User: The target is Ribonuclease H: MHKQVEIFTDGSCLGNPGPGGYGAILRYQQHEKTLSEGFFMTTNNRMELLAAIVALEALKFPCKITLTTDSQYVRQGITKWIHSWKKRQWRKADKSPVLNVDLWKRLDKAIERHEIEWHWVKGHAGHDENERCDELAKAAAQSPTKEDTGYLESQQDKT
The starting nanobody, numbered sequentially, is: EVQLVESGGGVVQPGGSLRLSCAASGSTISGALMAWYRQAPGKQRELVALILPNGQIYSADSVKGRFTISRVNAKDTVYLQMNSLRPEDTALYYCYMYTWEGRRGNEYWGQGTLVTVSS

The two are predicted to dock like this:
């Protein structure tokens, strides 16, 4: 029997692109763990993806997971785009590279061993945990400590 | 009420220097995250440099070593010293301020100052 874990995630980015951060809460029964990191140069979509990724990666064993997010970008990727991307070796229909492919591949790997029920919520619809994740993400964005190397590398080919 | 006014833009030859200034009114900058962004024609807006309230600085790799952000809190002014300018630095440069009171955050943008690097 797999442990049942609740995960709540949110991302934030100032200026977008700009300083950003993510917040995540992992809950098992009455125990909670929070995760948060801030990045000097990134995007909102990358922080929303990264929140889900790092929360899933923090689990040591396969779990039965309820993952709650208000991210439309994560929703669209998981429910609509990811099967086609994998079939096309992570290229869009016009053969251009999938945006944020580094994080999408990482998320795809992170979900493999878990049973995940995705809960797509409307942003800030009165969920205390989503508000806490938003606060964590914003606080991290206000005091960034890390570089988003995947984002920076994706921008170097445009100069 | 809160306003950011940039100045110091202009036309300069490659290899030249400019110093941009951004004066804030209606708020102090002492507790704020301050930054410079730029947007070239046909490109997306990008972060150039930021400075935290504690003075910690980040600069984009494309300008690292050439541009320096600084702040003078007593004057409510942030600066961007731009050296060794290149044609690809041509853009509209925006001042950005992010403030927060407890859990409430506010962002403010200036109207921009144009920098043109050409011979």
């Amino acid at each position: 029997m797999h442990k049942q874990v609740e995960i709540f995630t949110d991302g934030s980015c100032l200026g977008n692109p700009g300083p950003g951060g993510y917040g995540a809460i992992l809950r098992y029964q009455q125990h909670e763990k929070t995760l948060s990191e801030g990045f000097f140069m990134t995007t909102n979509n990358r922080m929303e993806l990264l929140a889900a990724i790092v929360a899933l990666e923090a689990l040591k064993f396969p779990c039965k997971i309820t993952l709650t997010t208000d991210s439309q970008y994560v929703r669209q990727g998981i429910t609509k785009w990811i099967h086609s991307w994998k079939k096309r070796q992570w290229r869009k229909a016009d053969k251009s590279p999938v945006l944020n492919v580094d994080l999408w591949k990482r998320l795809d790997k992170a979900i493999e061993r878990h049973e995940i029920e995705w809960h797509w919520v409307k942003g800030h619809a009165g969920h205390d945990e989503n508000e806490r994740c938003d606060e964590l993400a914003k606080a991290a964005a206000q005091s960034p400590t890390k570089e988003d190397t995947g984002y920076l590398e994706s921008q170097q080919d445009k100069t | 009420e809160v306003q950011l006014v940039e100045s110091g833009g202009g036309v300069v030859q490659p290899g030249g220097s400019l110093r941009l200034s951004c004066a804030a009114s209606g708020s102090t900058i002492s507790g704020a995250l301050m930054a410079w962004y730029r947007q070239a024609p046909g490109k997306q807006r990008e972060l150039v440099a930021l400075i935290l309230p504690n003075g910690q600085i980040y600069s984009a790799d494309s300008v690292k070593g050439r541009f320096t952000i600084s702040r003078v809190n007593a004057k409510d002014t942030v600066y961007l010293q731009m050296n060794s300018l290149r044609p690809e630095d041509t853009a509209l440069y925006y001042c950005y301020m992010y403030t927060w009171e407890g859990r409430r955050g506010n962002e403010y943008w200036g109207q921009g100052t144009l920098v043109t690097v050409s011979s």

Expert: All structures and binding effects here are predicted, not measured.

User: What does R to G at nanobody position 103 do?

Expert: The modelled interaction is essentially unchanged. This CDR3 residue loses its packing and salt bridge with target E135, while nanobody E107 gains a hydrogen bond to target G15's backbone. The salt bridge appears dispensable, and the starting design remains the incumbent.

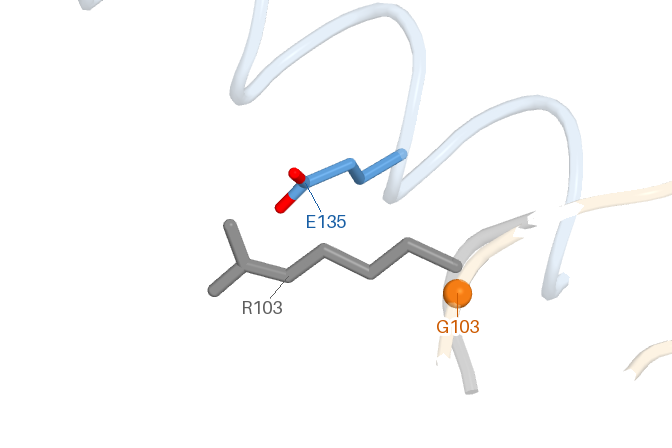
Position 103, R to G, beside E135, with the old side chain gray, the new orange and target residues blue. Each close-up shows one of several predicted models, with close polar atoms joined by dashes; the text counts only contacts that most of the models share.

User: And L to H at 52, in CDR2?

Expert: This mutant comes out behind in the prediction. L52 packs against target P144, whereas the histidine version has no reliable placement. A polar ring may suit that proline poorly.

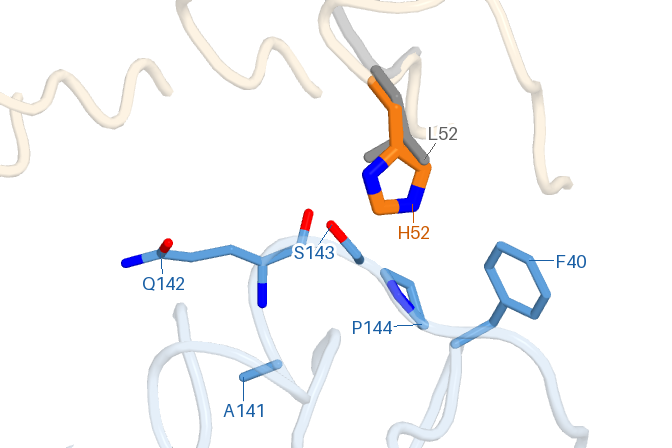
Position 52, L to H, overlaid on the earlier pose near F40, Q142 and P144.

User: What about L to A at 52 with Y to L at 98?

Expert: The pair is expected to reduce affinity. Both side chains shrink where they meet the target, 52 at P144 and 98 at L14 and Q142. The resulting pose is uncertain, and either substitution could be responsible.

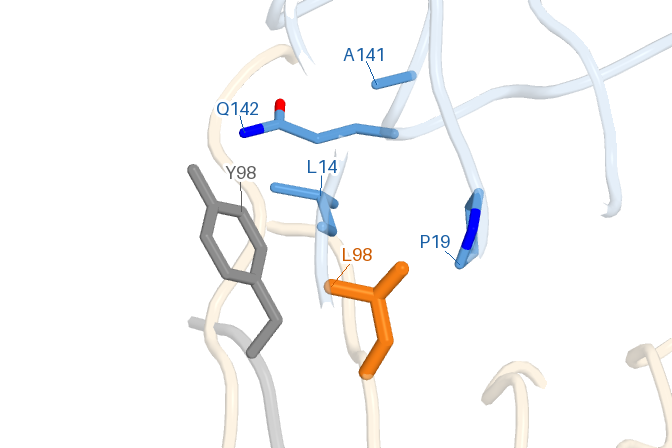
Position 98, Y to L, near L14, P19, A141 and Q142.

User: L to S at 33, in CDR1?

Expert: The modelled interaction gets weaker, with no dependable pose. L33 only grazes target L14, P19, A141 and Q142, but small, polar serine may remove useful hydrophobic cover.

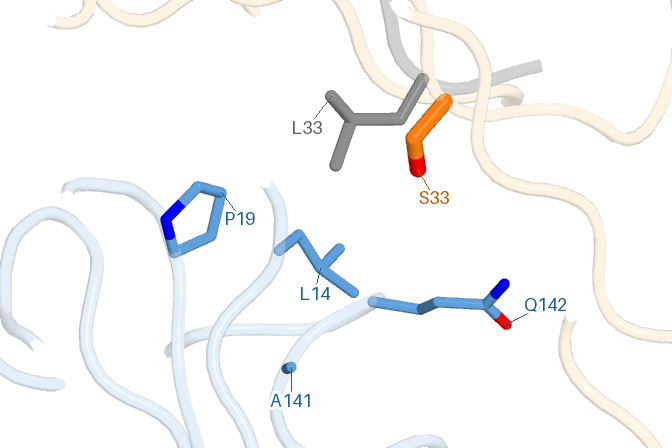
Position 33, L to S, among L14, P19, A141 and Q142.

User: Suppose 33 goes from L to F, and 50 from L to I?

Expert: The modelled interface deteriorates, leaving the arrangement unclear. Phenylalanine might crowd position 33, or isoleucine's branching might disturb L50's packing against target P19 and F40.

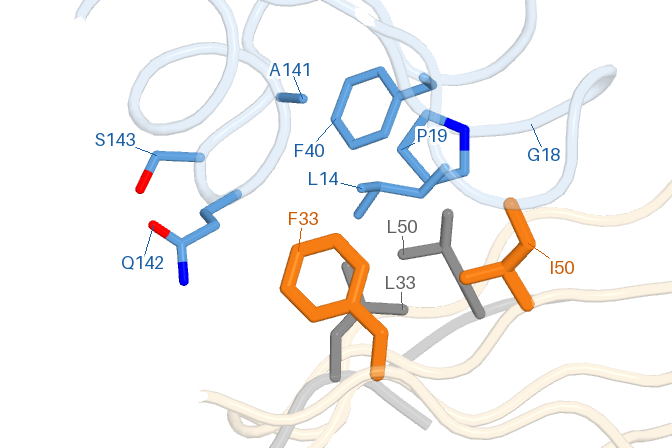
L to F at 33 and L to I at 50, near L14, P19 and F40.

User: How about L to V at 33, Y to F at 96 and R to H at 103?

Expert: That mutant falls behind in the prediction, without a trustworthy pose. It removes the hydroxyl from Y96, which packs against target L14 and G15 and hydrogen-bonds to the G15 backbone. That loss may matter, though all three substitutions are suspects.

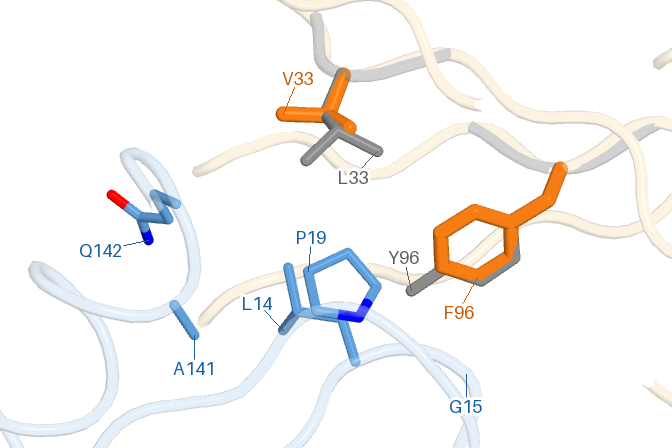
Y to F at 96 and L to V at 33, overlaid on the earlier pose near L14, G15 and P19.

User: Y to E at 98 alone?

Expert: It is expected to reduce affinity, and no convincing pose emerges. The ring lying against target L14 and Q142 gives way to a charge, probably a poor neighbor for leucine.

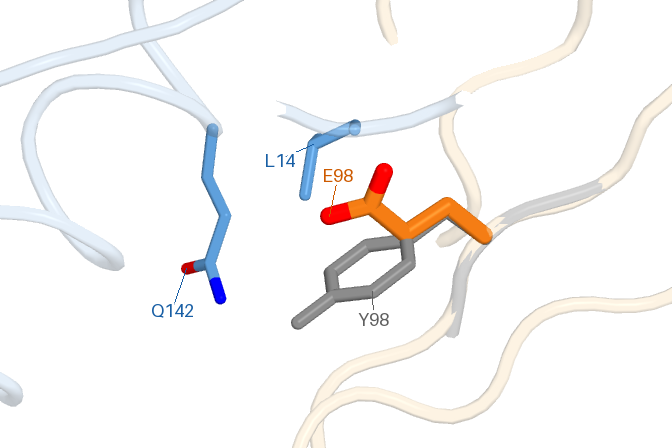
Position 98, Y to E, overlaid on the earlier pose beside L14 and Q142.

User: What of L to V at 33, Q to R at 56 and R to H at 103?

Expert: The modelled interface improves, making this the incumbent. V33 settles against target L14, and R56 packs on target F40, which glutamine only brushed. H103 hardly reaches target E135, while nanobody E107 bonds to the target's G15 backbone. The earlier triple mutant shares V33 and H103, so keeping Y96, gaining R56, or both presumably makes the difference.

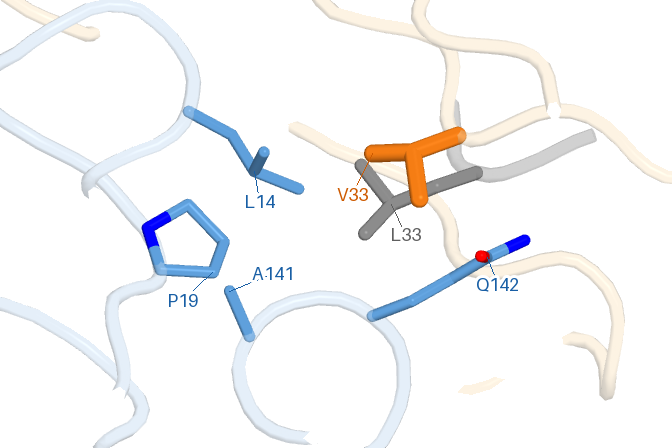
Position 33, L to V, among L14, P19, A141 and Q142.

User: From there, R to F at 56 and W to S at 100?

Expert: The prediction is about level, so the incumbent stays. F56 still rests on target F40. Serine trades tryptophan's packing on target K138, A139 and Q142 for a hydrogen bond to Q142, suggesting that a large ring is optional here.

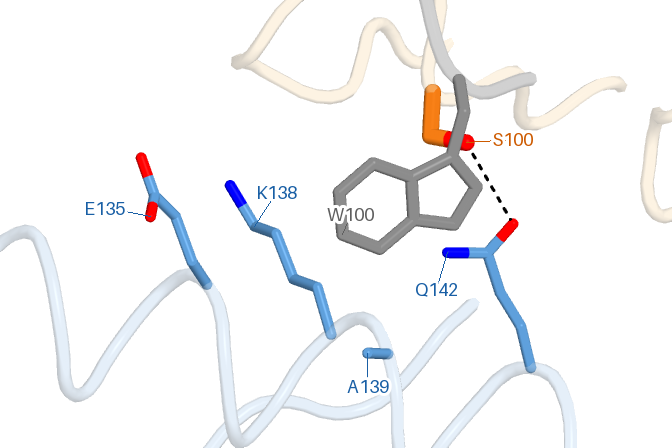
Position 100, W to S, near K138, A139 and Q142.

User: G to R at 31 with Y to L at 98?

Expert: The modelled interaction gets much weaker, and the pose becomes unreliable. In the incumbent, G31's backbone hydrogen-bonds to target Q142, and Y98 packs against that residue and L14. Arginine may crowd the spot, although L98 has now appeared in two losing mutants.

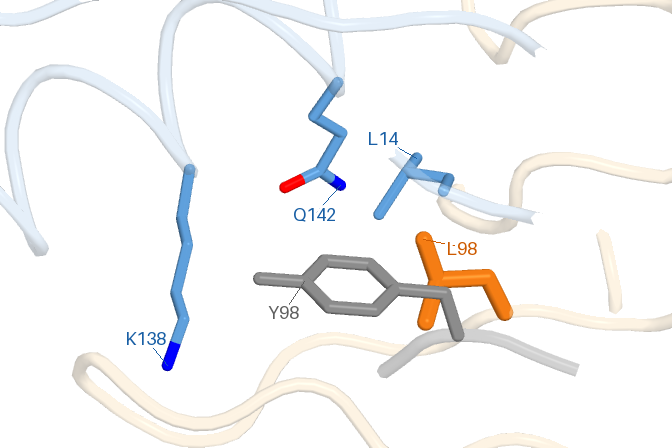
Position 98, Y to L, beside L14, K138 and Q142.

User: L to F at 52 with W to L at 100?

Expert: Together they are expected to enhance affinity, and both enter the incumbent. Where L52 meets only target P144, F52 also reaches P19 and F40, rings well suited to aromatic packing. L100 keeps just A139 of tryptophan's target partners. The broader contact at 52 plausibly helps, but neither substitution is isolated.

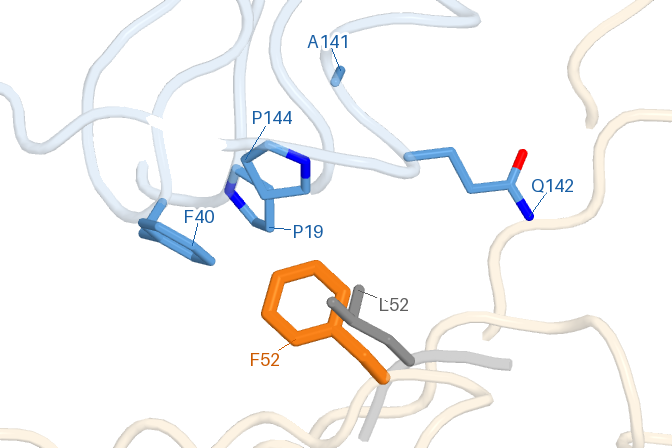
Position 52, L to F, among P19, F40 and P144.

User: And Y to F at 98?

Expert: This mutant comes out far ahead in the prediction and becomes the incumbent. The ring keeps target L14 and Q142 and adds packing against K138. Only a hydroxyl is removed, so the site seems to prefer a wholly nonpolar ring, perhaps against the lysine's hydrocarbon stretch.

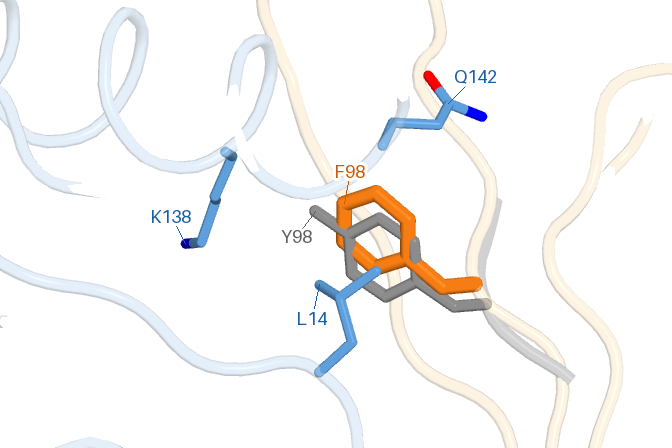
Position 98, Y to F, beside L14, K138 and Q142.

User: What happens with L to Y at 50 and F to H at 98?

Expert: The modelled interface deteriorates. Y50 keeps target P19, while H98 gains hydrogen bonds to target Q142 but loses K138. Nanobody N106 bonds to K138, yet G31's bond to Q142, F52's contact with F40 and a salt bridge from R56 to target E147 disappear. The new polar contacts apparently fail to compensate, and either substitution may be the cause.

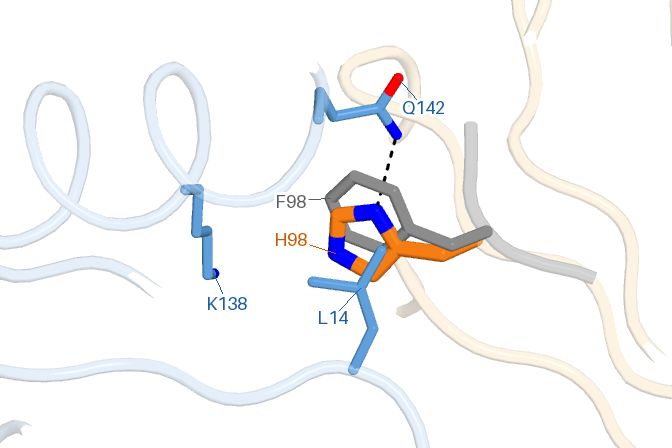
Position 98, F to H, beside L14, K138 and Q142.

User: F to G at 52, R to K at 56 and Y to V at 96?

Expert: The predicted affinity barely moves, and the incumbent stands. G52 and V96 lose steady contact with the target, while K56 keeps target F40 without the E147 salt bridge. These losses don't explain the tie. The nanobody sits differently, so this says little about the original pose.

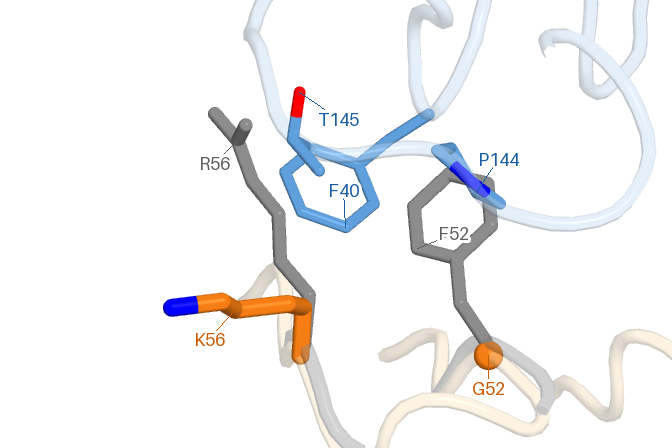
F to G at 52 and R to K at 56 near F40, P144 and T145, with the old nanobody overlaid on the new pose.

User: R to G at 56 with L to F at 100?

Expert: The prediction shows a tie, leaving the incumbent in place. G56 gives up target F40 and E147, and nanobody E107 loses its bond to G15. Meanwhile F100 adds target K138 to A139 and Q142, and F52 reaches Q142, possibly offsetting the losses.

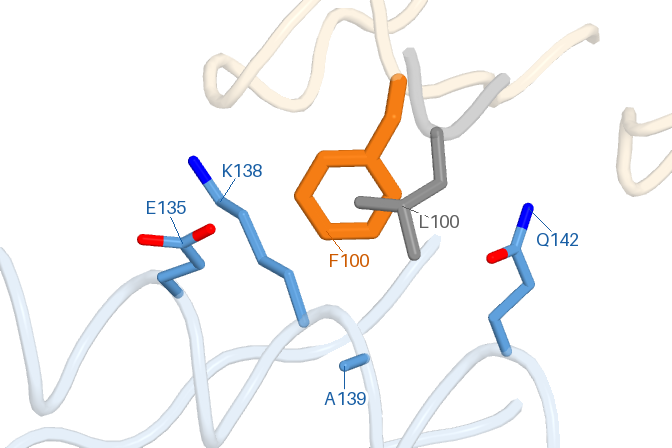
Position 100, L to F, near K138, A139 and Q142.

User: G to I at 31, Y to F at 96 and G to N at 105?

Expert: The modelled interaction gets weaker. I31 preserves the backbone bond to target Q142, while N105 lacks even glycine's faint touch on target K138. Nanobody L100 and N106 gain K138, and H103 leaves E135. F96 still packs against target L14 and G15 but cannot hydrogen-bond to G15, a plausible though unisolated cause.

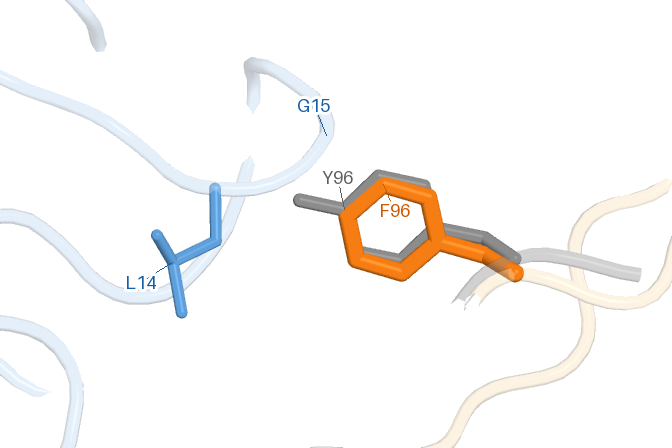
Position 96, Y to F, beside L14 and G15.

User: Which design is best overall, and what does this target want?

Expert: The best carries V33, F52, R56, F98, L100 and H103, and comes out far ahead of the start, with a confidently predicted interface: EVQLVESGGGVVQPGGSLRLSCAASGSTISGAVMAWYRQAPGKQRELVALIFPNGRIYSADSVKGRFTISRVNAKDTVYLQMNSLRPEDTALYYCYMFTLEGHRGNEYWGQGTLVTVSS

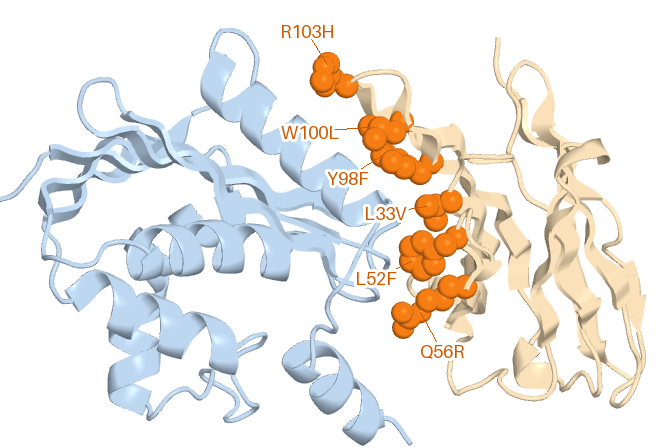
The final complex, target pale blue and nanobody pale orange, with changed side chains as orange spheres.

The predictions favor nonpolar packing around polar anchors. The clearest preference is phenylalanine at nanobody position 98, against target L14, K138 and Q142. They also favor a compact hydrophobic V33 beside target L14, and an aromatic F52 spanning target P19, F40 and P144, though both arrive with other substitutions. Nanobody L50 covers target P19, while L47 and Y58 cover M41.

The backbone of the target's L14 to P17 loop takes hydrogen bonds from nanobody Y37, Y96 and E107, with W109 packed against G15. In this pose, Y96's hydroxyl looks worth keeping. Nanobody positions 56, 100 and 103 seem more tolerant, and neither salt bridge appears essential.

The predictions disfavor glutamate at 98, serine at 33 and histidine at 52. Leucine or histidine at 98, and bulky residues replacing G31, also look risky, although they appear only in combinations.